User: The target is CdiI C-terminal domain-containing protein, from Gammaproteobacteria.

Target sequence: MYKFNLTENGMGSIQIDDFKEFFESDLSYWSKEMYEAHWLKASEEVEAGNSVSFITSITEPDSSNFIRSWSCYSINGELIFQERILFLDDLESSFNLKEPHKNIESYESVSEDGDKISEWLTRA

Starting minibinder: MTLEEAIEAFKAEKIPNPEENIKEVKKELKKFIRKRELSENPKARAVFLLILDFLKTDKAFREQ

Backbone model:
């Protein structure tokens, strides 16, 4: 199982089975309700078998250097979570604000430098 | 440690020639976030989060 939570002051958490990690969601651009609506839609896509980005902190893209997220890869009945930092000027296309869950990089278990990328698994 | 001190220490330790610093700063931030062993150190994580908070909208970083 996995779950996202957010308090009124922007303190967020992700739980993946027994693993829990905290994050701060910037509330200057998206409201708490906008993060929660995004996480709900992204979860519906995961249930449909799609890989998504769970955006955990976003500021206005035209004045932002990066967006923070947890990527969720749906592979063979398992969900693989990786924490990501998405630099906006490195994107091949502009950031998709209409469908924020689609701003996901290809799955990699090892970086270009040969370092294992930390990941957490749960059943879909 | 102040935010500016953390940023300068990060730049000086990792990127001694700042003219190329944007690409190397991105590389180090990605490495830190991707590798849980690095981000589990509480002191290092606190510095990393201060750097992220400063850089998310920093105009000079975006314009280099």
């Amino acid at each position: 199982m996995y779950k996202f939570n957010l308090t009124e002051n922007g303190m967020g958490s992700i739980q993946i089975d027994d693993f829990k990690e905290f994050f701060e969601s910037d509330l200057s651009y998206w409201s708490k309700e906008m993060y929660e609506a995004h996480w709900l839609k992204a979860s519906e896509e995961v249930e449909a078998g799609n890989s998504v980005s769970f955006i955990t902190s976003i500021t206005e893209p035209d004045s932002s250097n990066f967006i923070r997220s947890w990527s969720c890869y749906s592979i063979n009945g398992e969900l693989i979570f990786q924490e990501r930092i998405l630099f906006l000027d490195d994107l091949e296309s502009s950031f998709n604000l209409k469908e924020p869950h689609k701003n996901i990089e290809s799955y990699e278990s090892v970086s270009e430098d040969g370092d294992k990328i930390s990941e957490w698994l749960t059943r879909a | 440690m102040t935010l500016e001190e953390a940023i300068e220490a990060f730049k000086a330790e990792k990127i001694p020639n700042p003219e190329e610093n944007i690409k190397e700063v991105k590389k180090e931030l990605k490495k830190f976030i991707r590798k849980r062993e690095l981000s589990e150190n509480p002191k290092a994580r606190a510095v990393f989060l201060l750097i992220l908070d400063f850089l998310k909208t920093d105009k000079a970083f975006r314009e280099q």

Advisor: All structures and outcomes here are computed, and none is measured in an experiment.

User: With the starting binder as the template, what do the swaps Lys26→Glu, Arg36→His, Leu55→Val and Asp58→Gln do?

Advisor: Computed binding goes down sharply, and the mutant has no reliable pose. In the template, Lys26 in helix 2 forms salt bridges with the target's Asp89 and Asp90, which a glutamate would probably repel. Arg36 pairs with target Glu21, while Leu55 and Asp58 make backbone hydrogen bonds to target Asn65. No swap can be blamed alone.

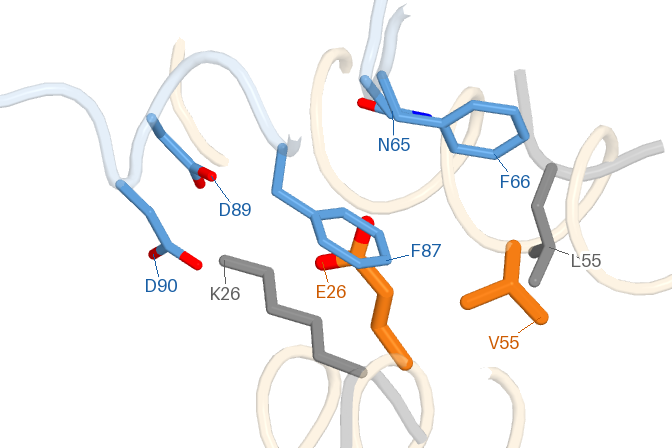
Lys26→Glu and Leu55→Val laid onto the template's pose near target Asn65, Phe87, Asp89 and Asp90, with old side chains gray, new ones orange and target residues blue. These views use one predicted model apiece and draw its polar contacts as dashes; the description keeps to bonds found in a majority of the models.

User: What about Leu29→Lys, Arg45→Met and Lys56→Gln?

Advisor: The predicted effect is negative, and the pose is uncertain. Leu29 rests against the target's Phe87, while Arg45 and Lys56 in helix 4 pair with its Glu21 and Asp26. Putting a charge beside an aromatic ring and removing the partners of those acids could both be costly.

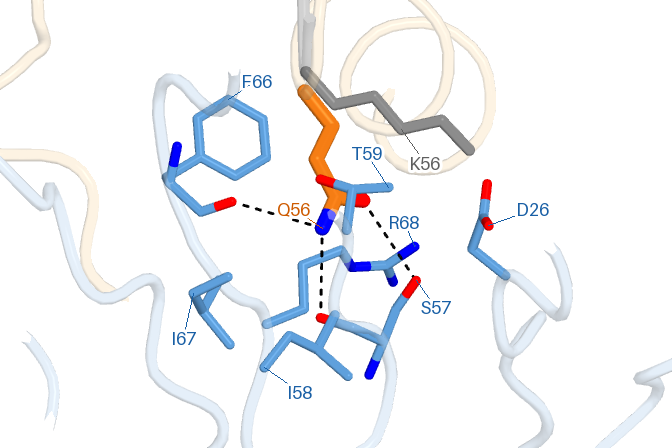
Lys56→Gln near target Asp26, Thr59 and Phe66.

User: And Pro18→Phe, Ile33→Glu and Arg36→Lys?

Advisor: Computed binding holds steady, so the template stays. Ile33 in helix 2 lies along the target strand from Glu83 to Ile85. Glutamate there hydrogen-bonds to the Ile85 backbone, perhaps offsetting its closeness to the target's acidic Glu105. Lys36 keeps the backbone bond to target Ser118 but lets go of Glu21 and Trp120. Position 18 makes no lasting contact.

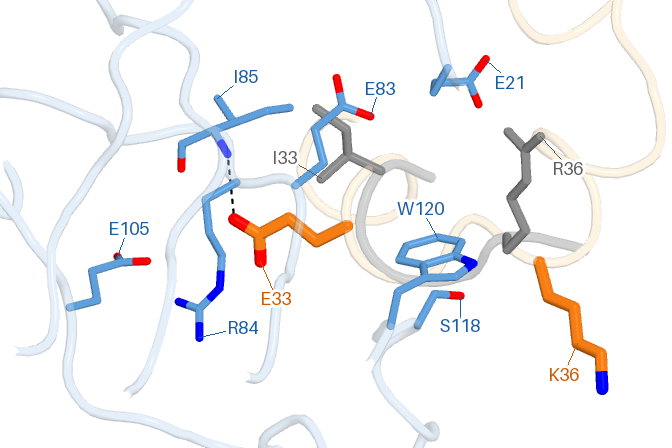
Ile33→Glu and Arg36→Lys with target Glu21, Arg84, Ile85, Glu105, Ser118 and Trp120.

User: How does a mutant with Ile33→Lys, Lys56→Val and Asp58→Gln fare?

Advisor: The predicted effect is strongly negative, with no dependable pose. Valine cannot replace Lys56's salt bridge to target Asp26, and Lys33 would put a positive charge near target Arg84. Either might contribute, as might the swap at 58.

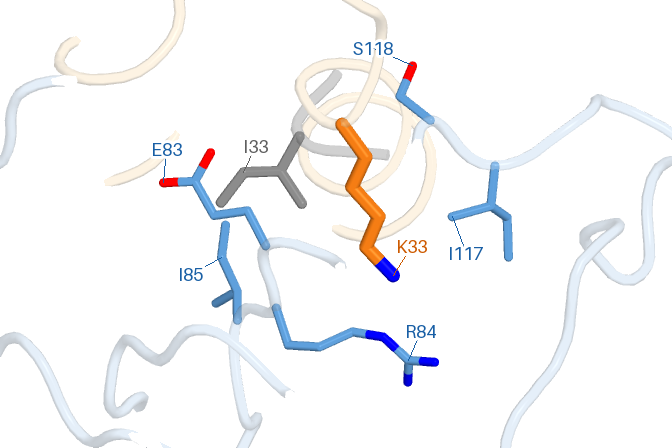
Ile33→Lys beside target Glu83, Arg84 and Ile85.

User: What happens with Leu29→Met, Leu55→Asp and Arg62→Asp?

Advisor: Computed binding goes down, and the binder cannot be placed with confidence. Methionine is a mild change beside target Phe87. The aspartates add negative charge against an acid-rich target, and one removes the arginine that hydrogen-bonds to the backbone of target Ser63. They are plausible but unproven causes.

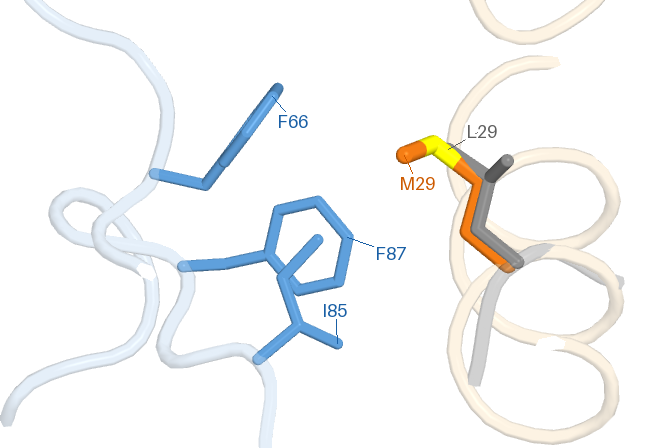
Leu29→Met near target Phe66, Ile85 and Phe87.

User: Suppose Ile33→Glu is paired with Thr57→Asn.

Advisor: The predicted effect is neutral. Glu33 keeps isoleucine's contacts along the target strand and adds hydrogen bonds to the backbone of Arg84 and Ile85. Asn57, in the binder's closing loop, bonds to target Thr59 and the Ser63 backbone, which threonine only grazes. New hydrogen bonds may do little more than replace those made with water. Neither swap is kept.

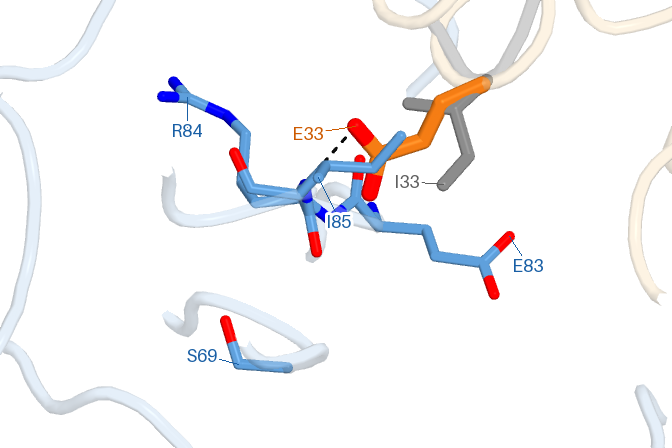
Ile33→Glu against target Glu83, Arg84 and Ile85.

User: What do Ser39→Phe and Leu49→Glu do?

Advisor: Computed binding goes up, and this mutant becomes the template. Ser39 in helix 3 has no lasting contact, whereas phenylalanine nestles among the target's Phe19, Glu21, Trp70, Glu83, Ser118 and Trp120. Leu49 in helix 4 only brushes target Arg68, and glutamate forms a salt bridge with it, despite lying near Glu83. Covering an aromatic patch and pairing a charge could both help, and their shares cannot be separated.

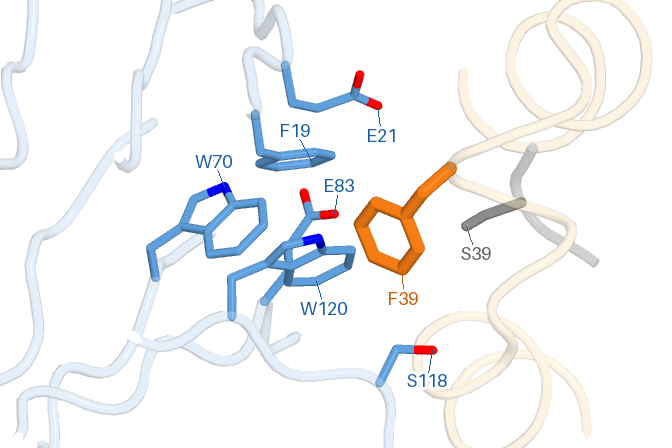
Ser39→Phe, with the old binder laid onto the new pose, among target Phe19, Glu21, Trp70, Glu83, Ser118 and Trp120.

User: On that template, what about Pro18→Glu and Glu63→Ser?

Advisor: Computed binding is essentially unchanged, and the swaps are dropped. Both are loop positions with no steady hold on the target. Elsewhere, binder Lys56 gains contact with target Thr59, and Lys30 loses its salt bridge to target Asp90.

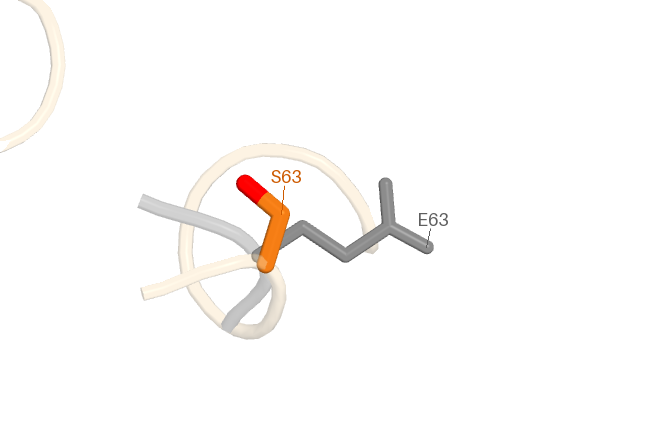
Glu63→Ser, with no target residue close enough to draw.

User: And Thr57→Gln with Arg62→Ile?

Advisor: The predicted effect is negative. Ile62 still touches the target's Ser63 and Asn65, but its side chain cannot make arginine's hydrogen bond to the Ser63 backbone. Gln57 loses threonine's faint contacts. Binder Lys56 also loses its backbone bond to Asn65, and Phe61 leaves target Phe87, suggesting that this end of the binder loosens.

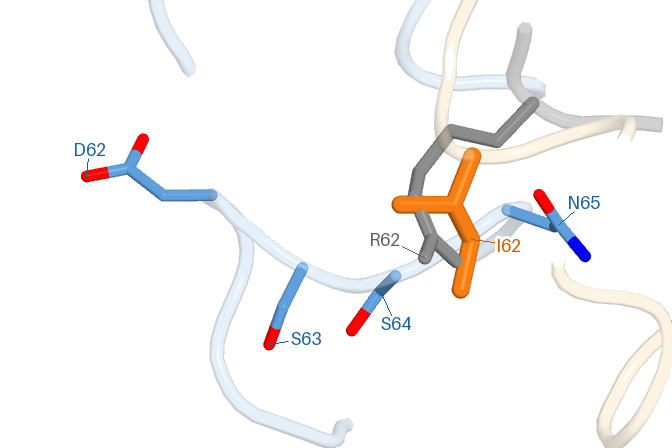
Arg62→Ile beside target Asp62, Ser63, Ser64 and Asn65.

User: What comes of Ile22→Pro, Val25→Ile, Arg34→Gly and Arg36→Lys?

Advisor: Computed binding goes up, so all four enter the template. Gly34, at the end of helix 2, gives up arginine's contacts with target Ser111, Glu112 and Ile117, and Lys36 gives up Trp120. Both keep their backbone bonds to target Ser118. Positions 22 and 25 stay off the interface, while binder Lys31 gains a salt bridge to target Asp113. These contacts do not readily explain the gain, though glycine may ease the turn out of the helix.

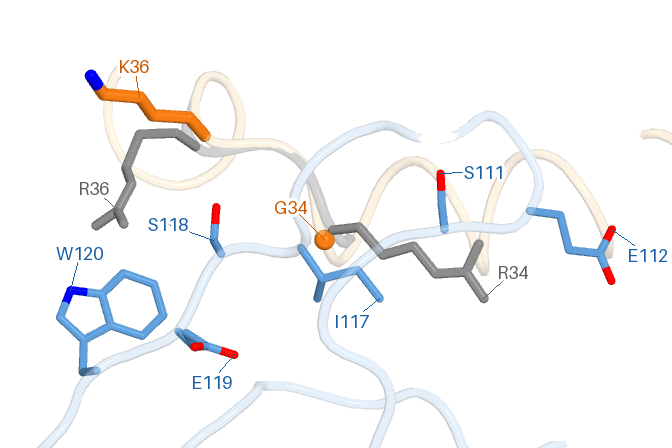
Arg34→Gly and Arg36→Lys near target Ser111, Glu112, Ile117, Ser118 and Trp120.

User: How about Lys26→Glu, Ile33→Val, Lys35→Phe and Glu49→Asn?

Advisor: The predicted effect is negative and large. Glu26 still touches target Phe87 but loses the salt bridges to Asp89 and Asp90. Phe35 loses lysine's pairing with target Asp115, and Asn49 holds target Arg68 by only a hydrogen bond. Val33 shifts from target Glu83 to Arg84. The combined loss of charge pairs is a likely cause.

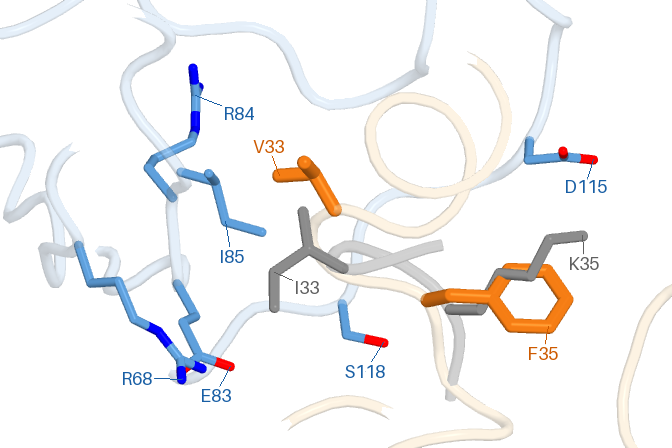
Ile33→Val and Lys35→Phe near target Glu83, Arg84, Ile85, Asp115 and Ser118.

User: What if the swaps are Glu49→Tyr, Leu55→His, Lys56→Leu and Asp58→Ser?

Advisor: Computed binding goes down steeply, leaving no trustworthy pose. Tyrosine and leucine cannot form the template's salt bridges to target Arg68 and Asp26. The swaps at 55, 56 and 58 also alter the stretch whose backbone bonds to target Asn65, which may disturb its shape.

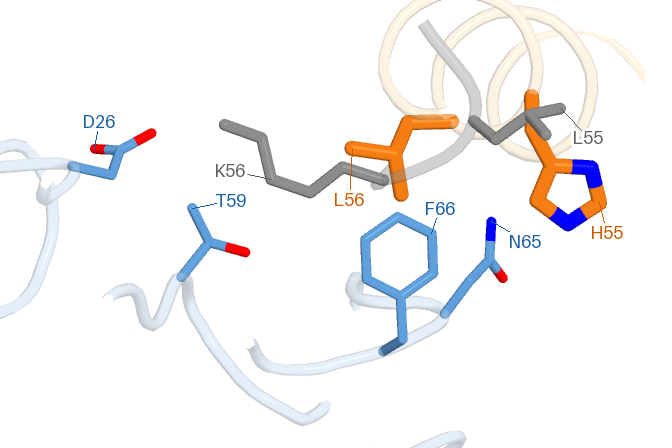
Lys56→Leu and Leu55→His laid onto the template's pose near target Asp26, Thr59, Asn65 and Phe66.

User: And Leu29→Phe, Lys31→Asn, Leu52→Val and Leu55→Arg?

Advisor: Here the predicted effect is heavily negative, and the pose is unreliable. In the template, Leu29 meets target Phe87, Leu52 sits against Phe66, Arg68 and Ile85, and Leu55 touches Phe66. A bulkier, a shorter and a charged replacement could each spoil this largely hydrophobic fit. Asn31 also cannot form the salt bridge to target Asp113.

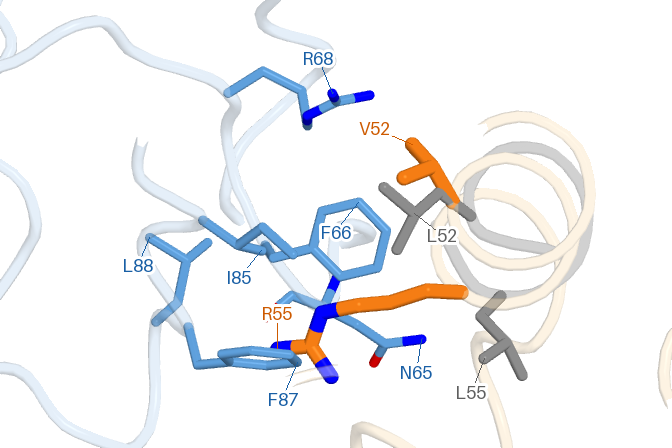
Leu55→Arg and Leu52→Val laid onto the template's pose near target Asn65, Phe66, Arg68, Ile85 and Phe87.

User: What do Ile33→His, Lys35→Asn, Lys56→Tyr and Asp58→Gln give?

Advisor: Computed binding goes down a long way. Tyr56 hydrogen-bonds to target Asp26 and Thr59, but lysine's salt bridge and its backbone bond to Asn65 are gone. His33 touches target Arg84 instead of Glu83 and Ile85, and Asn35 loses target Asp115. Gln58 keeps its backbone bond to Asn65, so the other swaps look more suspect.

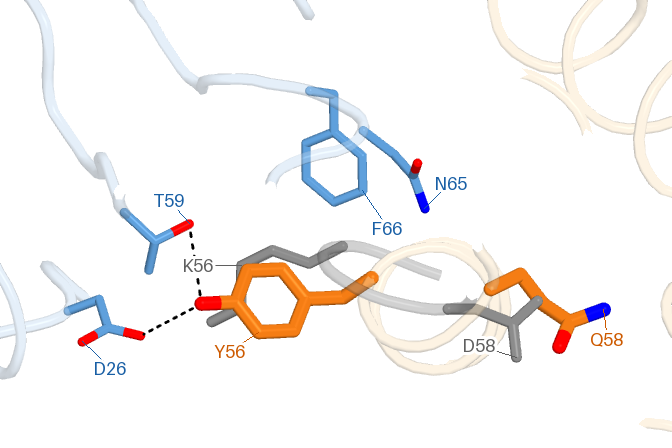
Lys56→Tyr and Asp58→Gln with target Asp26, Thr59, Asn65 and Phe66.

User: What about Lys30→Leu, Ile33→Thr, Phe39→Gln and Phe61→Lys?

Advisor: A large negative effect is predicted, with no settled pose. The mutant removes the ring that lies against target Trp70 and Trp120, the ring against Asn65 and Phe87, and the lysine paired with Asp90. It also shortens the side chain on target Ile85. Losing so much nonpolar contact probably matters, though no single swap is isolated.

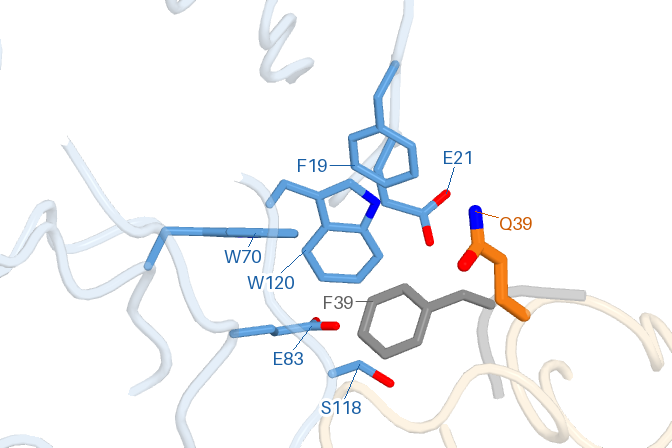
Phe39→Gln near target Phe19, Trp70 and Trp120.

User: And Ala6→Leu with Glu63→Ser?

Advisor: Computed binding stays level, and the template stands. Neither position 6 in helix 1 nor position 63 in the tail has a steady target contact, before or after.

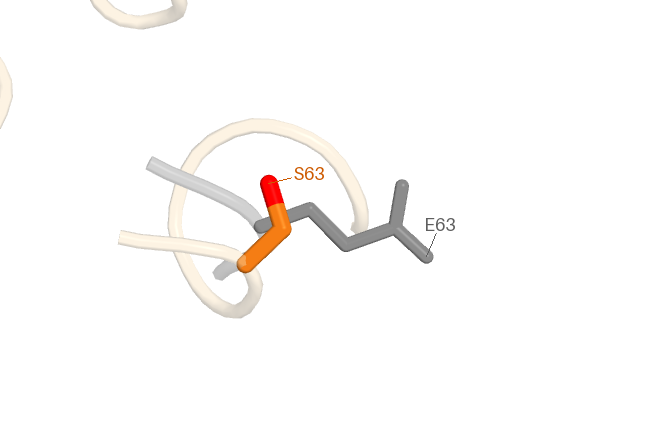
Glu63→Ser, with no target residue within drawing distance.

User: How do Pro16→Ala, Pro18→Glu and Leu50→Ala turn out?

Advisor: The predicted effect is positive, and this mutant is the new template. None of these positions holds the target, so the contacts give no clear explanation. Binder Lys27 replaces Lys31 as the partner of target Asp113, Arg62 gains a hydrogen bond to target Asn65, and Lys30 releases target Asp90. The swaps may act through the binder's own fold. Pro18→Glu appeared earlier in a neutral mutant, so it may not suffice alone.

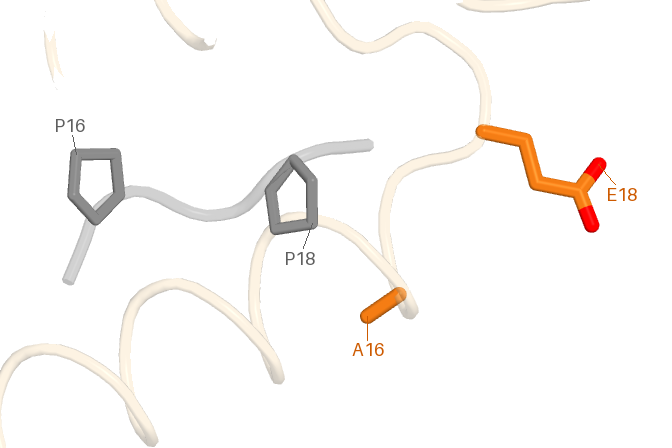
Pro16→Ala and Pro18→Glu, with the old binder laid onto the new pose and no target residue close enough to draw.

User: What happens with Glu4→Lys, Ala6→Leu and Phe61→Leu?

Advisor: Computed binding goes down. Leu61 keeps none of phenylalanine's contact with target Asn65 and Phe87, and binder Leu29 also slips off Phe87. Positions 4 and 6 are away from the interface, and Ala6→Leu was tolerated earlier, so the lost ring is the likeliest cause.

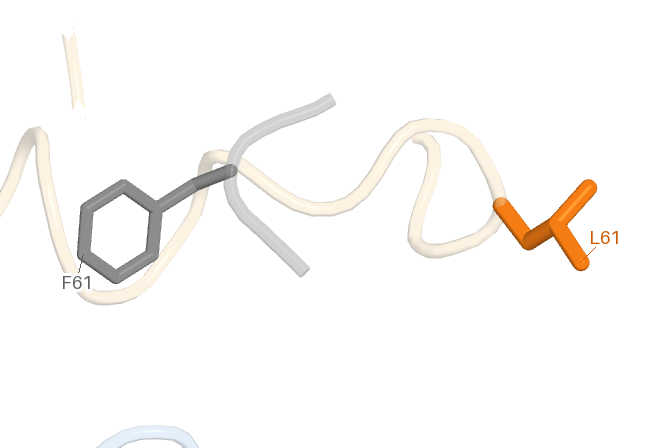
Phe61→Leu, with the old binder laid onto the new pose and no target residue close enough to draw.

User: And Ile33→Asn, Leu52→Phe and Phe61→Asn?

Advisor: The predicted effect is strongly negative. Asn61 leaves target Asn65 and Phe87 and only skims Ser63, while binder Asp58 loses its bond to Asn65. Phe52 keeps target Phe66 and Arg68 but loses Ile85. Asn33 bonds to the Ile85 backbone, much as the tolerated glutamate does, which points more toward the swaps at 52 and 61.

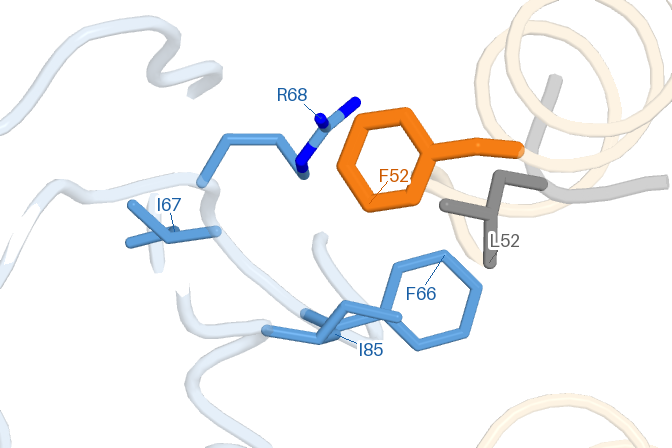
Leu52→Phe near target Phe66, Arg68 and Ile85.

User: Which design is best overall?

Advisor: It is the template carrying Pro16→Ala, Pro18→Glu, Ile22→Pro, Val25→Ile, Arg34→Gly, Arg36→Lys, Ser39→Phe, Leu49→Glu and Leu50→Ala. Its computed binding is far above the start's, and its interface is predicted with confidence.

Final sequence: MTLEEAIEAFKAEKIANEEENPKEIKKELKKFIGKKELFENPKARAVFEAILDFLKTDKAFREQ

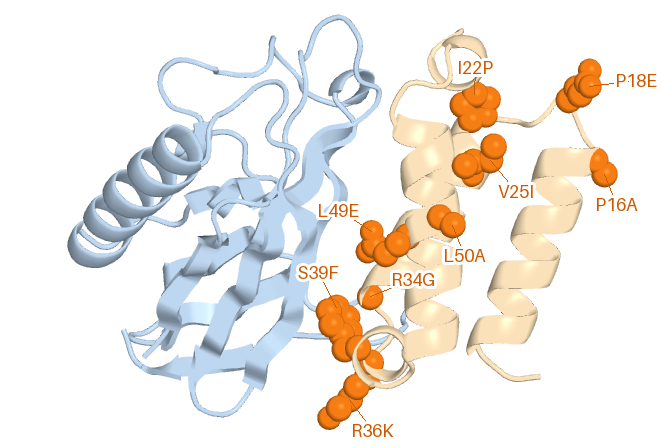
The final complex, with the target pale blue, the binder pale orange and side chains that differ from the start as orange spheres.

User: What does this target want from a binder?

Advisor: The predictions favor a hydrophobic center: binder Leu29 and Phe61 against target Phe87, Leu52 against Phe66 and Ile85, and Phe39 in the patch around Trp70 and Trp120. Binder Ile33 also lies on Ile85, though glutamate is tolerated there.

Around that center, they favor complementary charges. Binder Lys26 meets target Asp89 and Asp90, Lys27 meets Glu112 and Asp113, Lys30 meets Glu105, Arg45 meets Glu21 and Glu83, Lys56 meets Asp26, and Glu49 meets Arg68. Backbone hydrogen bonds tie binder Gly34 and Lys36 to target Ser118, with no need for arginine at either position, and tie positions 55, 56 and 58 to target Asn65, where Arg62 adds a hydrogen bond.

They disfavor an acid at binder position 26, losing the ring at 61, and replacing Leu29, Leu52, Leu55, Lys56 or Arg62. Every mutant with such a swap has lower computed binding, but each also carries other swaps, so these cautions are inferences.